# Substitutions in a minibinder against an Actinomycetota isomerase

The target was 1-(5-phosphoribosyl)-5-[(5-phosphoribosylamino)methylideneamino] imidazole-4-carboxamide isomerase from Actinomycetota.

Target sequence: MFRIYPAVDIKDGKCVRLYQGDMSKETVFSENPREMALAWQDQGAKYLHVVDLDGAIEGKPVNLDAIGSILQRVEVPVQVGGGIRRMEDVAKLLGLGADRVILGSGAIVGDDFLERAIDGFGSRILVSIDTKSEQVAISGWTEMVEITVWEILRRLIHAGANGIIHTDILRDGTLGGYDTATLEPFLDRNFRVIAAGGVTTLQDVTTLKSLRKRGVEGVIIGKALYSNELHLADVLPLEEDT

Starting binder sequence: YAKNPRVAEDNIRLIYYLHDRDRDAYLALLDVFGEFLASLIGEPDQYLIDEFARLSAADDDEGIERVLREIMARAAQ

Every structure and outcome described here was predicted by computation, and none was measured.

## Trial 1: Leu29 to Ala

On this prediction, Leu29 to Ala would make binding much weaker. In the starting design, which served as the first parent sequence, Leu29 projected from helix 2 onto the target's Ala91. With alanine there, the binder could not be placed on the target with confidence. Trimming leucine to a methyl group probably removed hydrophobic packing that the small Ala91 could not replace. The substitution was dropped.

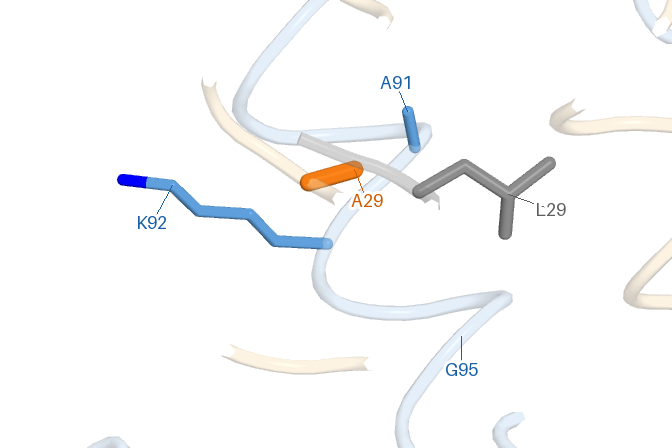
Leu29 to Ala, with the old side chain in gray, the new one in orange, and the target's Ala91, Lys92 and Gly95 in blue. Each close-up shows one of several predicted models, with close polar atoms joined by dashes; the discussion ignores those that don't recur across predictions.

## Trial 2: Asp22 to Ile and Glu35 to Asn

When Asp22 to Ile and Glu35 to Asn were introduced, the modelled complex was far weaker. The binder's Asp22, in a loop, had only grazed the target's Met87, while Glu35 in helix 2 had no consistent partner. These sparse contacts did not explain why the variant lacked a reliable binding position. Neither substitution was kept.

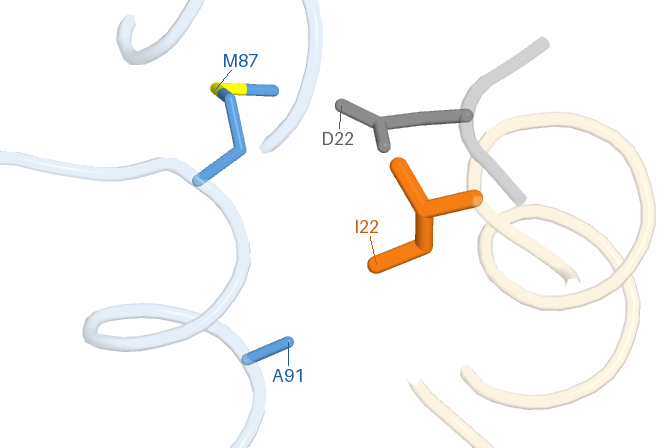
Asp22 to Ile near the target's Met87 and Ala91, with the variant overlaid on the parent's pose.

## Trial 3: Ala28 to Asn and Val32 to His

With Ala28 to Asn and Val32 to His in place, the binder was predicted to fall far short of the parent sequence. Both positions lay on the contact face of helix 2, Ala28 against the target's Glu88 and Val32 against its Lys92, Gly95 and Leu96. No convincing complex emerged. Larger, more polar side chains may have crowded this close approach between helices, though either alone could have been responsible. Both were discarded.

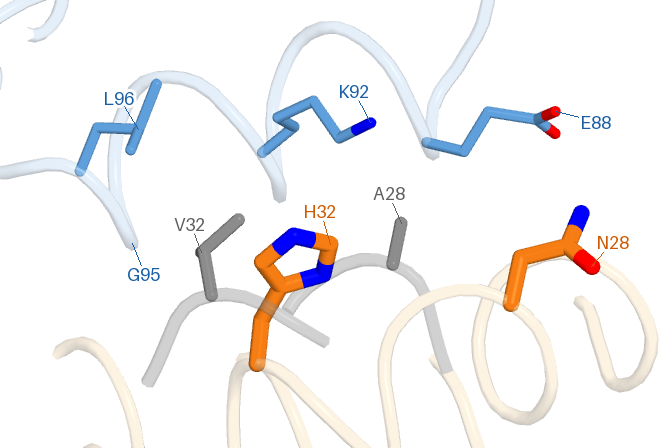
Ala28 to Asn and Val32 to His beside the target's Glu88, Lys92, Gly95 and Leu96.

## Trial 4: Ala25 to Leu

Ala25 to Leu was expected to leave the binder much less able to bind the target. Ala25, in helix 2, had rested against the target's Met87. Leucine is chemically a good partner for methionine, yet the variant's placement became uncertain, suggesting that there was room for little more than a methyl group. Alanine stayed.

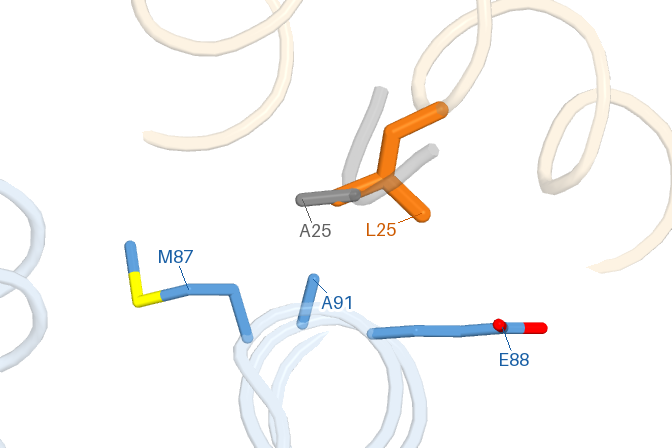
Ala25 to Leu with the target's Met87, Glu88 and Ala91.

## Trial 5: Leu18 to Arg and Asp24 to Arg

Following Leu18 to Arg and Asp24 to Arg, predicted binding was greatly reduced. Leu18 in helix 1 had lightly touched the target's Ala91 and Phe121, and Asp24 in helix 2 had lain against the target's similarly charged Glu88. Arginine at position 24 could in principle attract that glutamate, but no dependable complex was found. Any such benefit may have been outweighed by putting a charge in the nonpolar surroundings of position 18. The parent sequence was retained.

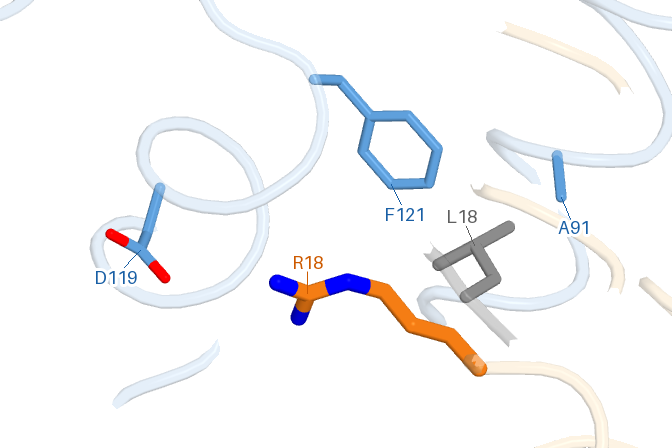
Leu18 to Arg, overlaid on the parent's pose, near the target's Ala91, Asp119 and Phe121.

## Trial 6: Ala28 to Arg

Judged against the parent sequence, the Ala28 to Arg variant's computed hold on the target was far looser. Alanine had fitted against the target's Glu88, whereas arginine left the binder without a well-defined position. Despite its complementary charge, the long side chain was probably too bulky for the gap, which would also fit the result with asparagine in trial 3. It was not kept.

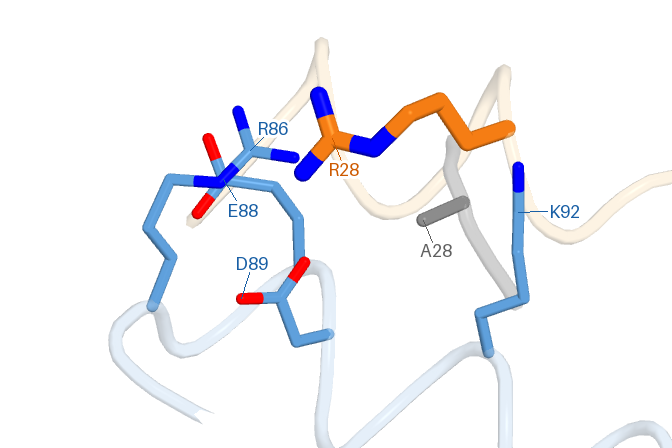
Ala28 to Arg, superimposed on the parent's pose, with the target's Arg86, Glu88, Asp89 and Lys92.

## Trial 7: Leu29 to Ser

On this prediction, Leu29 to Ser would weaken binding sharply. Serine is short and polar, a poor replacement for leucine against the target's Ala91, and the variant could not be positioned reliably. Together with trial 1, this suggested that position 29 needed hydrophobic bulk. Leucine remained.

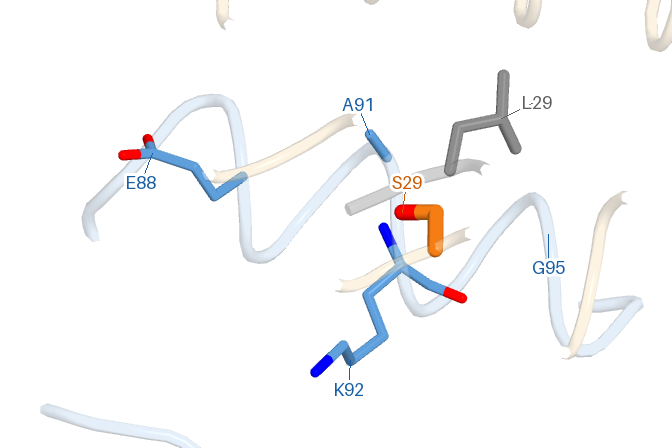
Leu29 to Ser, overlaid on the parent's pose, with the target's Glu88, Ala91, Lys92 and Gly95.

## Trial 8: Asn11 to Tyr and Ala28 to Glu

When Asn11 to Tyr and Ala28 to Glu were introduced, the predicted complex was much weaker. Asn11 in helix 1 had hydrogen-bonded to the target's Arg124 and to the backbone of its Leu94, a geometry that tyrosine would struggle to reproduce. Glutamate at position 28 would bring bulk and a like charge to the target's Glu88. Either could explain why no trustworthy arrangement appeared, and both were dropped.

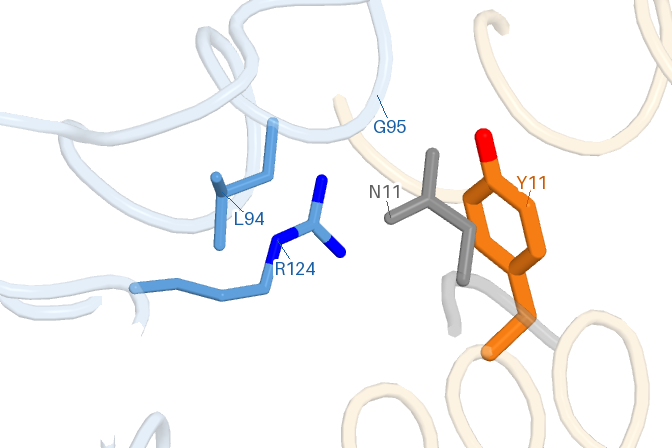
Asn11 to Tyr, superimposed on the parent's pose, beside the target's Leu94, Gly95 and Arg124.

## Trial 9: Asp22 to Phe

With Asp22 to Phe in place, the binder greatly underperformed the parent sequence in the prediction. Aspartate's faint contact with the target's Met87 again did not account for the loss of a clear binding position. Both variants with a hydrophobic residue here fared poorly, so aspartate may have supported the binder's own loop, as it often does just before a helix. Asp22 was retained.

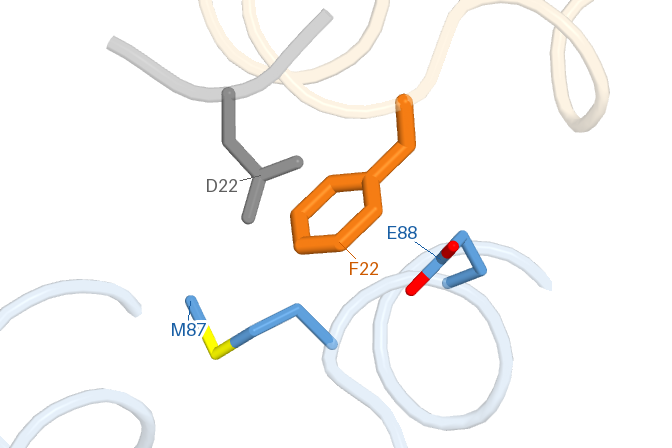
Asp22 to Phe, overlaid on the parent's pose, near the target's Met87 and Glu88.

## Trial 10: Val7 to Lys and Leu18 to Tyr

Val7 to Lys with Leu18 to Tyr was expected to leave the binder far less able to bind. Both helix 1 residues had made only glancing contacts, Val7 with the target's Leu94, Gly97 and Arg124, and Leu18 with its Ala91 and Phe121. Lysine might have been repelled by Arg124, or tyrosine might have been too large, but the modelled complex was too uncertain to tell. Neither was carried forward.

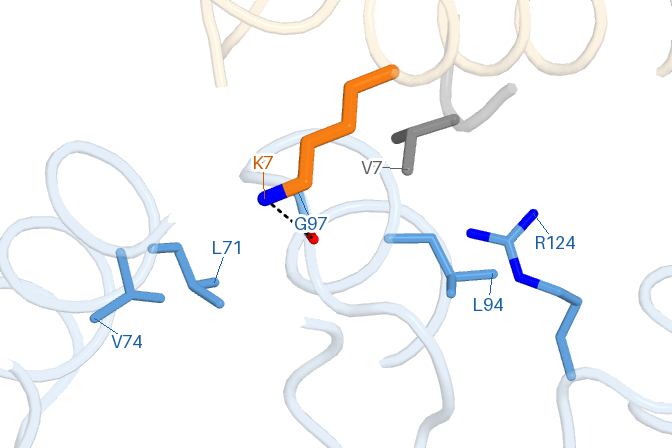
Val7 to Lys among the target's Leu71, Val74, Leu94, Gly97 and Arg124.

## Trial 11: Tyr1 to Ser

Following Tyr1 to Ser, predicted binding was greatly enhanced. At the binder's N-terminus, Tyr1 had lain against the target's Val76, Pro77 and Asp99, with a hydrogen bond to Asp99 and a backbone hydrogen bond to Val74. Serine made no lasting contact. Instead, the binder's Lys3 gained hydrogen bonds to the backbone of the target's Leu71 and Val74 and settled against its Gln72.

Despite its many contacts, the tyrosine may have held the terminus in a way that kept Lys3 from a more favorable arrangement. This variant became the parent sequence.

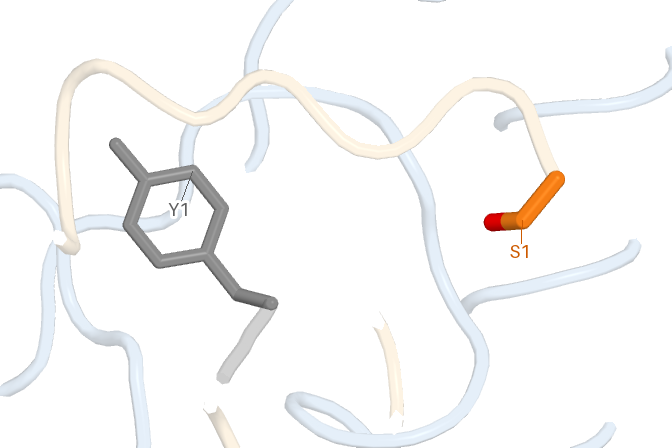
Tyr1 to Ser, with the earlier binder overlaid on the new pose and no target residue near enough to be drawn.

## Trial 12: Val32 to Gly and Leu68 to Val

Judged against the new parent sequence, the variant with Val32 to Gly and Leu68 to Val had a far firmer predicted hold. Val32 had pressed against the target's Lys92, Gly95 and Leu96, which glycine only brushed. Position 68, in helix 4, had no regular target contact before or after.

Elsewhere, the binder's Asp10 gained a salt bridge to the target's Arg124, Asn11 gained a hydrogen bond to the target's Gly95 backbone, and Leu14 met the target's Leu94. In exchange, the binder lost Lys3's packing against Gln72 and the hydrogen bonds from Asn11 to Arg124 and from Tyr17 to Asp119. Removing valine's side chain plausibly let the helices reseat, although neither substitution was tested alone. Both joined Ser1 in the parent sequence.

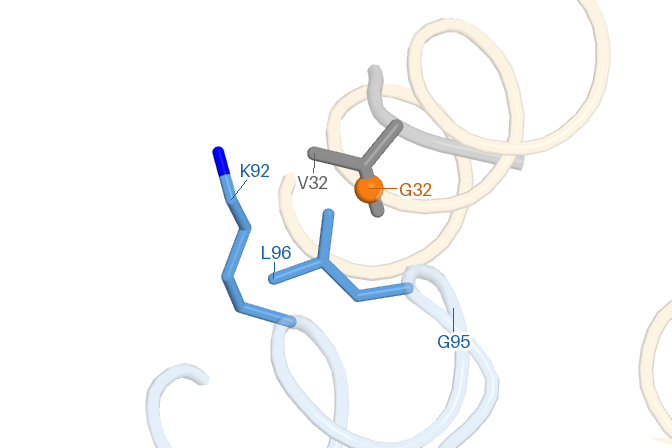
Val32 to Gly opposite the target's Lys92, Gly95 and Leu96.

## Trial 13: Asp10 to Gln

On this prediction, Asp10 to Gln would make binding much weaker. Aspartate in helix 1 had formed a salt bridge with the target's Arg124, whereas neutral glutamine only skimmed that arginine and the target's Asp99. The charge pairing therefore seemed important, and a longer polar side chain did not replace it. Asp10 stayed.

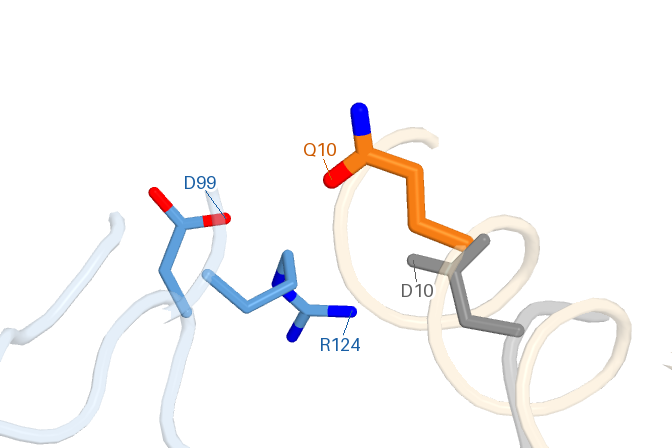
Asp10 to Gln with the target's Asp99 and Arg124.

## Trial 14: Asp24 to Asn

When Asp24 to Asn was introduced, the modelled complex was about as tight as before. Asparagine preserved the packing against the target's Glu88 while removing the like charge. That repulsion apparently cost little, perhaps because water screened it. The parent sequence was left unchanged.

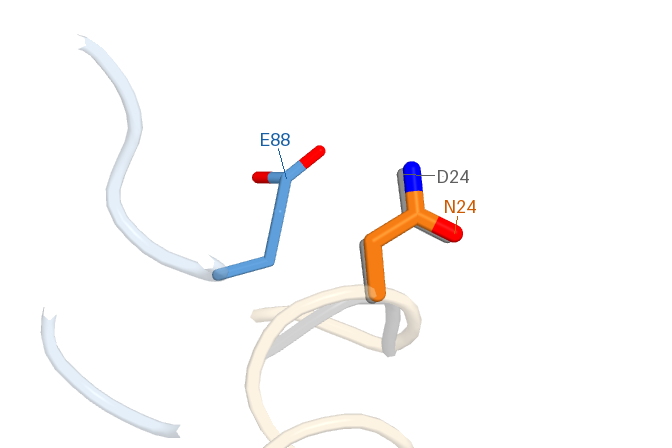
Asp24 to Asn beside the target's Glu88.

## Trial 15: Asp31 to Pro

With Asp31 to Pro in place, the binder was predicted to do far worse than the parent sequence. Asp31 had formed a salt bridge from helix 2 to the target's Lys92, and the variant had no credible bound position. Proline removes the charge and lacks the backbone amide hydrogen that a helix uses, so it may have disrupted both the bridge and the helix. It was discarded.

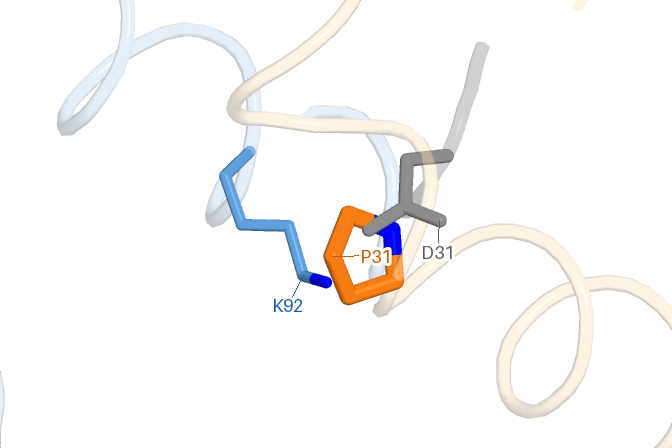
Asp31 to Pro, superimposed on the parent's pose, near the target's Lys92.

## Trial 16: Leu29 to Ala and Gly32 to Pro

Leu29 to Ala with Gly32 to Pro was expected to leave the binder much less able to bind. Ala29 still reached the target's Ala91, and Pro32 lay against its Lys92, Gly95 and Leu96. However, the binder's Asp31 lost its salt bridge to Lys92, and its Asn11 and Phe33 lost their hydrogen bonds to the Gly95 backbone. Proline may have distorted helix 2 or refilled the space valine had vacated, but Leu29 to Ala had been harmful alone and could have contributed. Neither was kept.

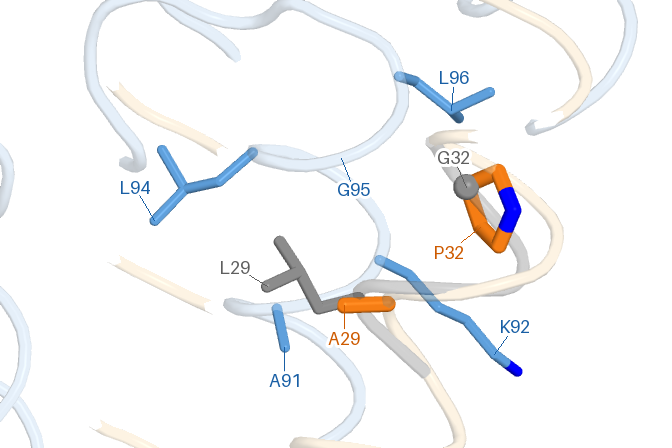
Leu29 to Ala and Gly32 to Pro with the target's Ala91, Lys92, Leu94, Gly95 and Leu96.

## Trial 17: Ser39 to His

Following Ser39 to His, predicted binding was essentially unaltered. At this helix 2 position, serine and histidine both rested against the target's Gln72. The site seemed to have room for the ring without benefiting from it, and serine was retained.

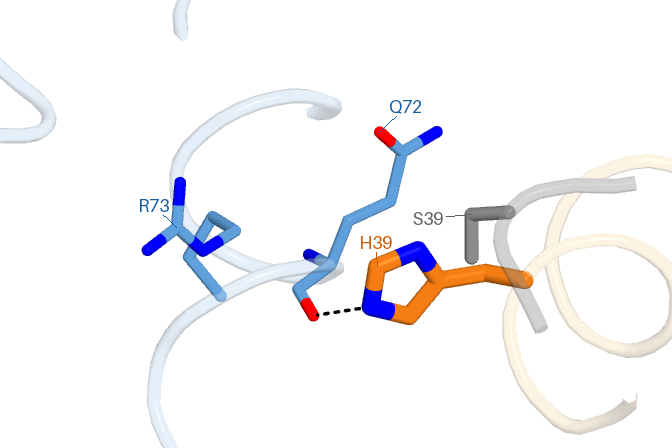
Ser39 to His near the target's Gln72 and Arg73.

## The final design and what the target favors

The best predicted design came from trial 12. It carried Tyr1 to Ser, Val32 to Gly and Leu68 to Val, ranked far above the start, and had a confidently modelled interface.

Final binder sequence: SAKNPRVAEDNIRLIYYLHDRDRDAYLALLDGFGEFLASLIGEPDQYLIDEFARLSAADDDEGIERVVREIMARAAQ

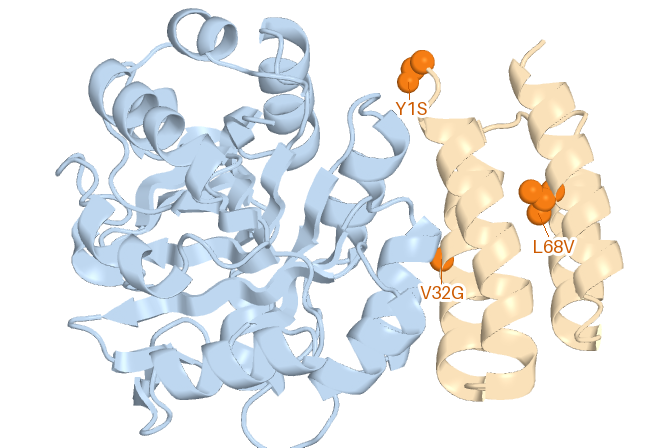
The whole final complex, with the target in pale blue, the binder in pale orange and the side chains that differ from the start as orange spheres.

The predictions favored a binder that laid two helices against the target's stretch from Met87 to Gly97 and reached across to Phe121 and Arg124. On helix 1, this meant an acidic residue at position 10 for the target's Arg124, a compact hydrogen-bond donor at 11 for its Leu94 and Gly95 backbone, and leucine at 14 against its Leu94 and Phe121. A small first residue was preferred, apparently letting the binder's Lys3 reach the target's backbone.

On helix 2, the predictions favored alanine at 25 and 28, facing the target's Met87 and Glu88, and leucine at 29 against its Ala91. Glycine at 32 belonged to the best design, though it was tested only alongside Val68. In that design, the binder's Asp31 and Glu35 paired with the target's Lys92, Phe33 made a backbone hydrogen bond to the target's Gly95, and Phe36 covered the target's Leu96. Positions 24 and 39 tolerated asparagine and histidine, respectively.

The predictions argued against bulk at binder positions 25 and 28, a short side chain at 29, a hydrophobic replacement for Asp22, loss of the charge at 10, and proline within helix 2.